The target is the YcgL domain-containing protein Sama_1929 from Shewanella amazonensis.

Target sequence: MICAVYKSSRKQETYLFVPKRDDFSQVPEPLLQMFGTPLLVMLLPLDRKEKLGIADIDKVRSELAQKGYYLQLPPPKDNLLTQHRRDLGIED

Starting binder sequence: NNSSAAEDLMELMLLMESLANISEMIRELEENGDSEEDRAELRYLRESFRYFFERRIELIRRLAQQ

The two are predicted to dock like this:
Amino acid sequence: MICAVYKSSRKQETYLFVPKRDDFSQVPEPLLQMFGTPLLVMLLPLDRKEKLGIADIDKVRSELAQKGYYLQLPPPKDNLLTQHRRDLGIED
Amino acid sequence: NNSSAAEDLMELMLLMESLANISEMIRELEENGDSEEDRAELRYLRESFRYFFERRIELIRRLAQQ
């Protein structure tokens, strides 16, 4: 499976994974409205990769199989360690 | 900011990986693919390669203006 990864134009550090480039038919319309204009940033051969730098590959596979998309949000902001990582420009 | 250099560099790294993966998949389909599904996937991969290739040119241009 080759999935397409899009970066949100409206939400920082927010990515949308879909099973095929340019196919958002399985993505709820309210989510697309919130996400804004998607910017294609990567094609990932999920069947050939064991890990992803920006996401949990097992979670991505299961969500794509079950819902037809996966929305990756930035880490929670209530954790002081997470806040320090963001201040340094380190994600996940 | 419109875009930071760190964000542009990250995007460049991601698309370079995509170009390499797409190239390998195109080669495999050109050698082994003969179904209509394979030809459709080949068109999809070639168009995606062109997109990332053009995007790479733009990102390199933006990074070089420093």
């Amino acid at each position: 499976m080759i999935c397409a990864v899009y970066k949100s134009s409206r939400k920082q550090e927010t990515y949308l994974f879909v099973p095929k480039r340019d196919d958002f038919s399985q993505v709820p319309e309210p989510l697309l409205q919130m996400f804004g204009t998607p910017l294609l940033v990567m094609l990932l051969p999920l069947d050939r990769k064991e890990k992803l730098g920006i996401a949990d590959i097992d979670k991505v596979r299961s969500e794509l199989a079950q819902k037809g998309y996966y929305l990756q949000l930035p880490p929670p902001k209530d954790n002081l360690l997470t806040q320090h990582r963001r201040d340094l420009g380190i994600e996940d | 900011n419109n875009s930071s250099a760190a964000e542009d560099l990250m995007e460049l790294m991601l698309l370079m990986e995509s170009l390499a993966n797409i190239s390998e998949m195109i080669r495999e389909l050109e050698e082994n693919g003969d179904s209509e599904e394979d030809r459709a996937e080949l068109r999809y991969l070639r168009e995606s390669f062109r997109y990332f290739f053009e995007r790479r040119i733009e990102l390199i241009r933006r990074l070089a203006q420093q």

All structures and binding effects here are computed, not measured.

After L15V+N21F+S48D, the binder is predicted to hold the target about as tightly as the starting design, which remains the current lead. On the binder's first helix, V15 grazes target V41 as leucine did, while F21 keeps the contact with target P45 and also reaches I2 and R48. On the second helix, D48 trades a hydrogen bond to target R21 for a salt bridge and rests against target L43. The added contacts bring no net gain, though opposing effects could cancel.

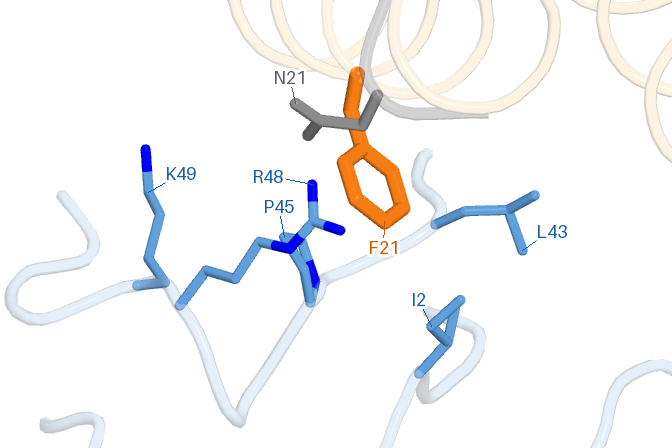
N21F is shown with the old side chain in gray, the new one in orange, and target I2, L43, P45, R48 and K49 in blue. Here and below, any dashes link polar atoms that lie close in one sampled model; the discussion ignores those that don't recur across predictions.

Against the current lead, Y44E is predicted to leave binding unchanged. On the second helix, tyrosine lies against target R21 and hydrogen-bonds to its backbone, whereas glutamate pairs with target K20. Binder E7 and E47 also gain salt bridges to target K7 and R21, respectively. These charge pairs may just offset the lost ring, and the mutation is not kept.

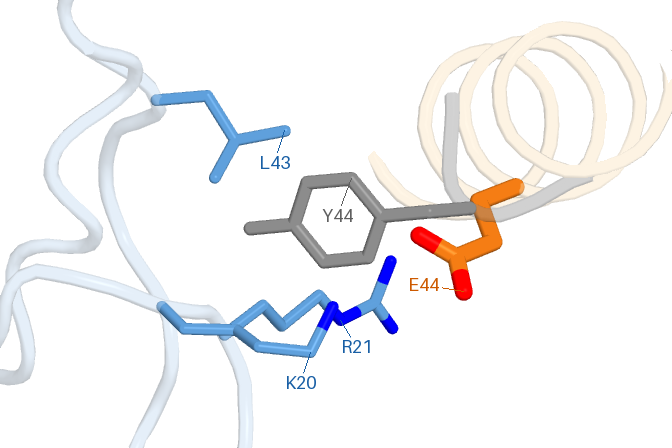
Y44E is shown with target K20, R21 and L43.

The Y51F mutant is modelled as equivalent to the current lead and is set aside. Removing the hydroxyl costs this second-helix residue its hydrogen bond to the backbone of target L40, but the ring still sits against that leucine. Packing may therefore matter more here than the hydrogen bond.

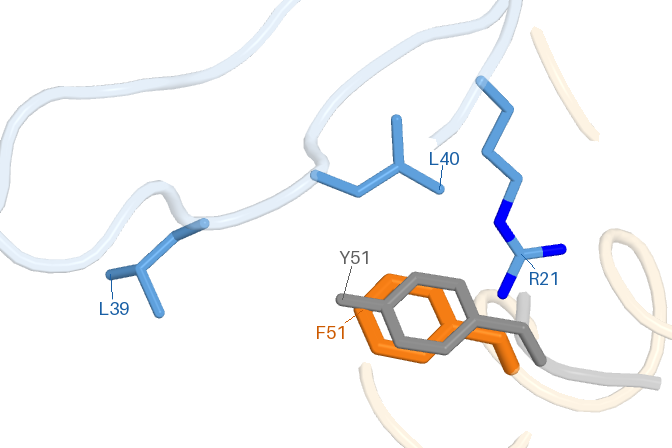
Y51F is shown with target R21, L39 and L40.

S48A+E58R+I60L is expected to leave the binder gripping less tightly, so it is dropped. Of these second-helix positions, only S48 has a steady partner in the lead, target R21. Losing that hydrogen bond is a plausible cause, but the mutant cannot be placed reliably on the target, and any of the three changes could contribute.

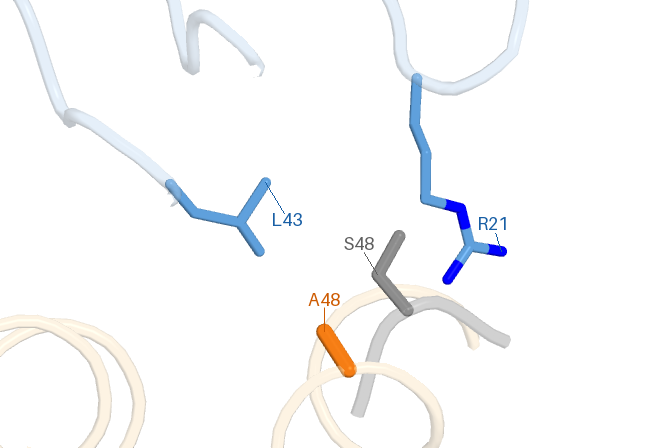
S48A is shown with target R21 and L43.

With the current lead as the baseline, S18M lowers predicted affinity and is rejected. The small first-helix serine hydrogen-bonds to the backbone of target L43. Methionine lacks the hydroxyl and needs more room, which may explain why the mutant has no well-defined binding position.

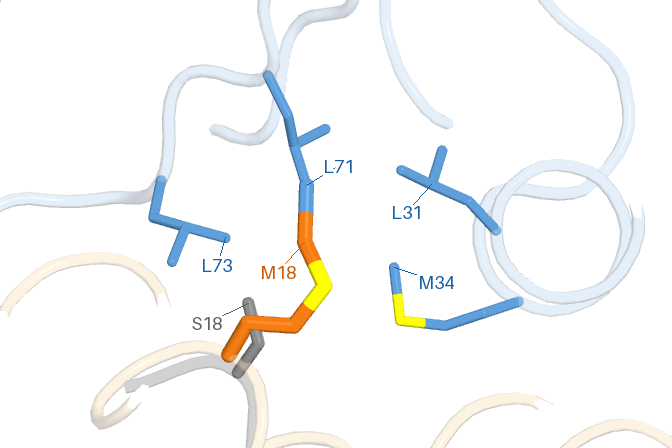
S18M is shown with target L31, M34, L71 and L73, the old binder overlaid on the new pose.

Taken on its own, M10I appears neutral for predicted binding and is not adopted. M10, on the first helix, only brushes target Y15 and I54, and isoleucine makes no lasting contact. A few contacts come and go elsewhere, but this position seems peripheral.

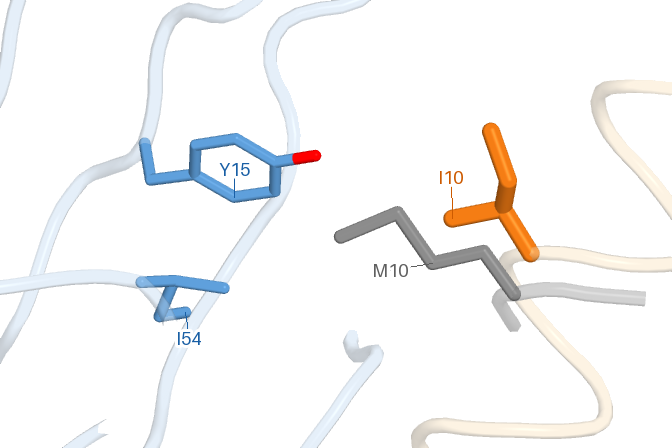
M10I is shown with target Y15 and I54.

After L15T, the binder is predicted to hold the target more tightly, and this mutant becomes the current lead. Threonine is smaller and more polar than leucine, yet both merely skim target V41. Binder E47 gains a salt bridge to target R21, but that bridge also accompanies Y44E without a net benefit. The contacts do not clearly explain the improvement.

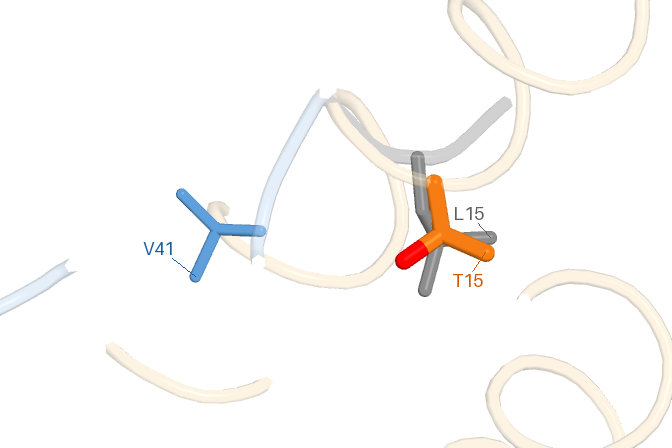
L15T is shown with target V41.

Against the current lead, N21T is predicted to make a far better binder, and it is carried forward with L15T. In the lead, N21 rests on target P45 and hydrogen-bonds to the backbone of target L43. Threonine keeps only the proline contact. Its compact, methyl-bearing side chain may suit that nonpolar ring better than an amide, which is costly to remove from water, although the contacts alone do not account for so large a gain.

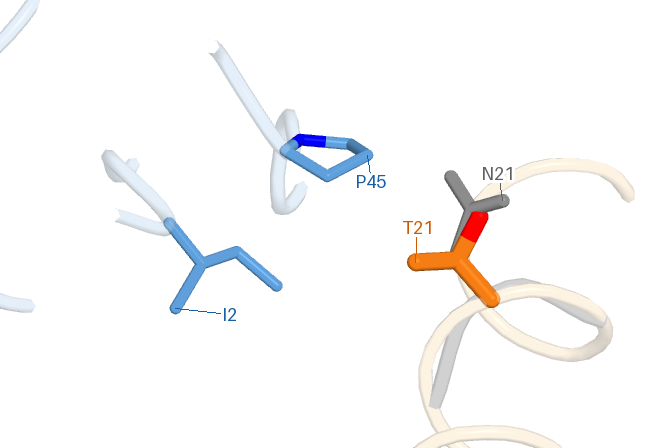
N21T is shown with target I2 and P45, the old binder overlaid on the new pose.

The L14M+E47D+E54K mutant, set against the current lead, is a stronger binder in the predictions, so all three mutations are kept. On the first helix, M14 covers the same hydrophobic patch as leucine: target V41, M42 and I54. On the second, D47 preserves the salt bridge to target R21, while binder position 54 has no steady partner before or after. Flexible methionine might fit more snugly, or the shorter acid might hold its bridge better, but no single change can be credited.

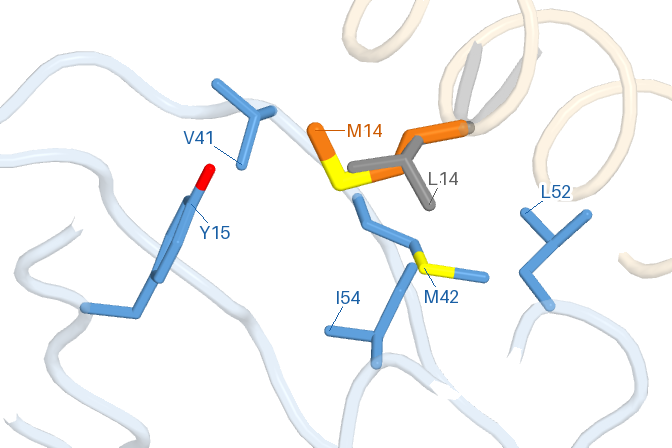
L14M is shown with target Y15, V41, M42, L52 and I54.

F52K is expected to leave the binder attached far less tightly and is discarded. From the second helix, phenylalanine lies across target L40, V41, M42 and L43, a hydrophobic stretch of strand. Lysine replaces that broad ring with a flexible, charged chain, and no dependable bound arrangement emerges. The likely cause is the loss of a nonpolar anchor where a charge is hard to bury.

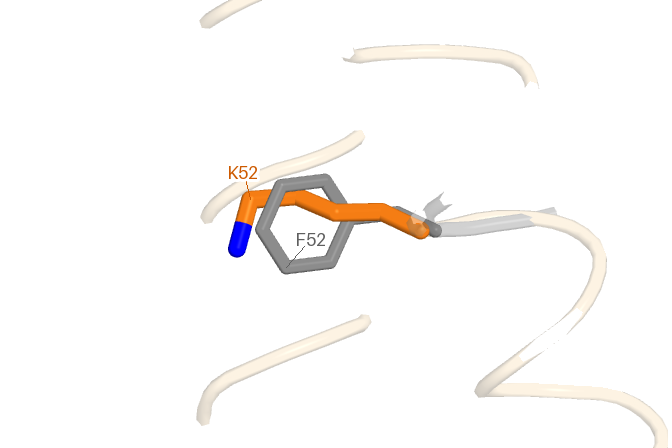
F52K is shown with the old binder overlaid on the new pose and no target residue near enough to draw.

Relative to the current lead, S48N lowers computed affinity, so serine stays. Asparagine still hydrogen-bonds to target R21 and adds packing against R21 and L43, while binder E17 gains a salt bridge to target K49. These contacts do not explain the loss; perhaps the larger amide fits the site less comfortably.

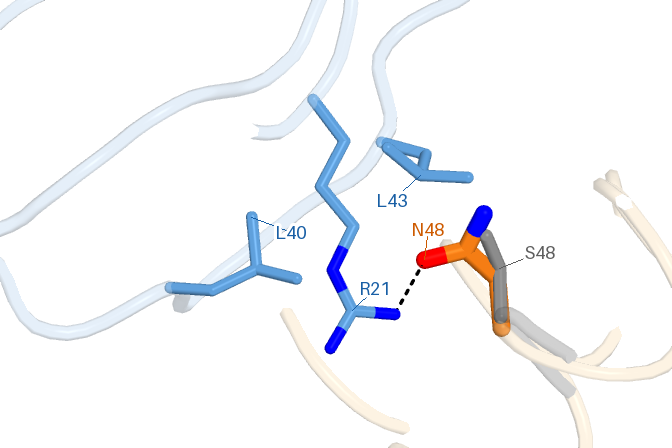
S48N is shown with target R21, L40 and L43.

By itself, E30I appears to make no difference to predicted binding, and the lead stands. Neither glutamate nor isoleucine engages the target steadily from this first-helix position, so the added hydrophobic surface presumably has nothing to cover.

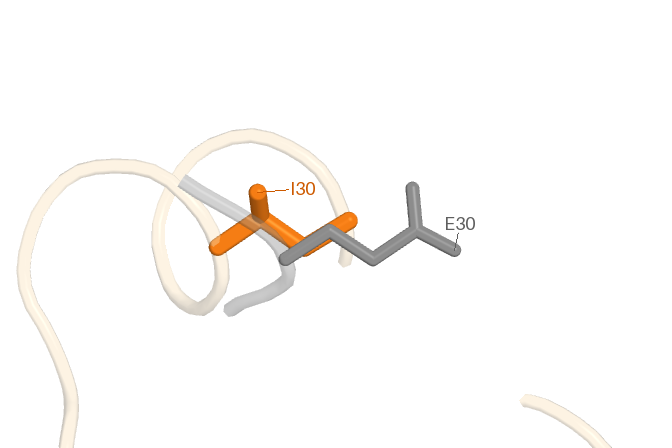
E30I is shown with no target residue near enough to draw.

After M13R+M14L+Y44E, the modelled binder probably holds on more loosely than the current lead, which is retained. R13 gives up the packing of methionine against target L52, while L14 still meets target V41, M42 and I54. E44 forms a salt bridge to target K20 but loses tyrosine's packing on K20 and R21 and its bond to the R21 backbone. Since Y44E alone is neutral in the starting design, the first-helix changes are reasonable suspects, though neither is tested separately.

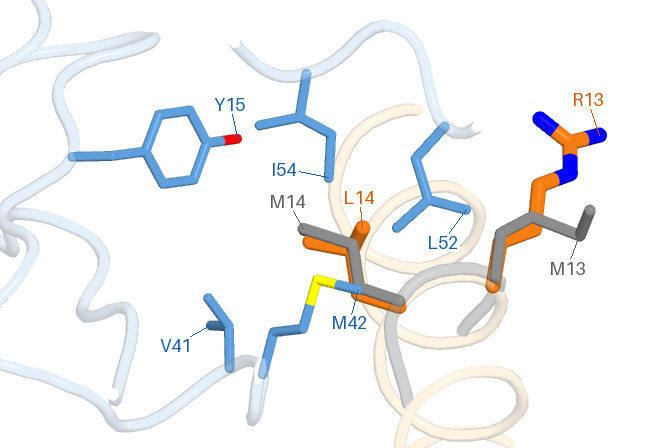
M14L and M13R are shown with target Y15, V41, M42, L52 and I54.

Against the current lead, T15V+T21D+S48N is predicted to make a far poorer binder and is rejected. V15 remains at the edge of target V41, and N48 keeps the hydrogen bond to target R21 while touching L43. D21 still meets target P45 and adds a salt bridge to K49, but binder M14 loses contact with target M42. A carboxylate against proline may cost more than the bridge repays. However, S48N is already unfavorable alone, and both beneficial threonines are removed, so the blame may be shared.

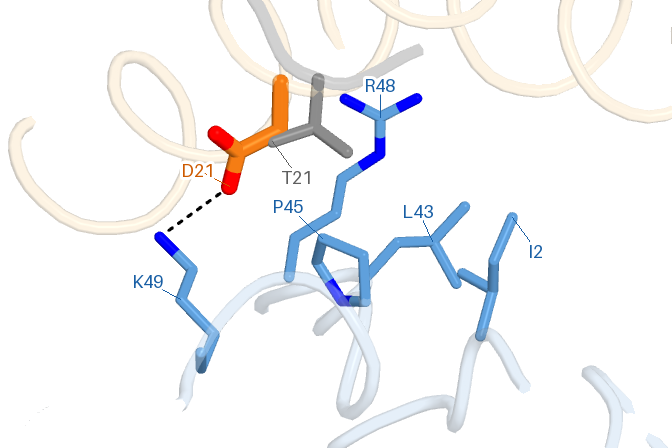
T21D is shown with target I2, L43, P45, R48 and K49.

The S48A mutant is computed to be a weaker binder than the current lead and is not kept. Alanine cannot hydrogen-bond through its side chain and makes only glancing contact with target R21 and L43. Packing is also lost between binder E11 and target V41, and between binder Y44 and target K20. Together with S48N, this suggests that the site needs both small size and a hydrogen-bonding group.

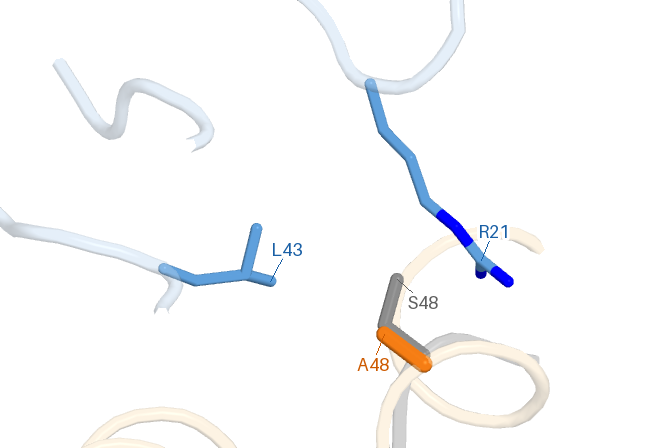
S48A is shown with target R21 and L43.

The best design overall carries L14M+L15T+N21T+E47D+E54K. It is predicted to bind far better than the starting design, with a confidently modelled interface.

Final binder sequence: NNSSAAEDLMELMMTMESLATISEMIRELEENGDSEEDRAELRYLRDSFRYFFKRRIELIRRLAQQ

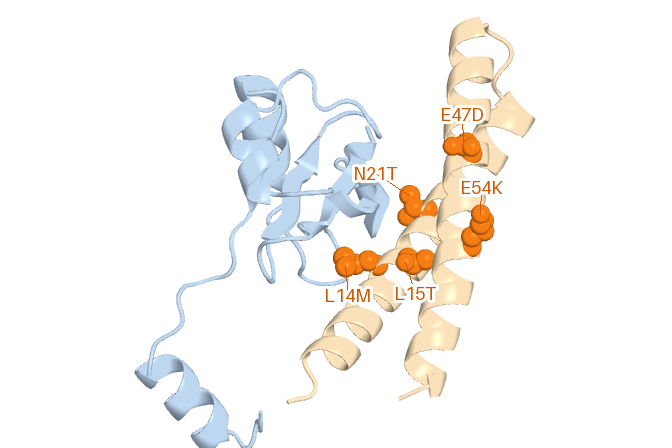
The whole final complex shows the target in pale blue, the binder in pale orange, and side chains that differ from the start as orange spheres.

The predictions favor a binder whose two helices cover the target's hydrophobic strand surface from L39 to P45. Binder F52 appears to be a central anchor, accompanied by nonpolar side chains at positions 13, 14, 22 and 25 and an aromatic ring at 51, whose hydroxyl seems dispensable. Threonine is preferred at binder position 21, against target P45, and also at 15, for less clear reasons.

Serine is favored at binder positions 18 and 48, where it hydrogen-bonds to the target's L43 backbone and to R21, respectively. Binder E41 and D47 complement target K20 and R21, with binder Y44 lying against both basic residues. The predictions argue against lysine at binder position 52, a bulky residue such as methionine at 18, alanine or asparagine at 48 and, more tentatively, charges at 13 and 21. On this target, extra contacts and salt bridges do not by themselves signal tighter predicted binding.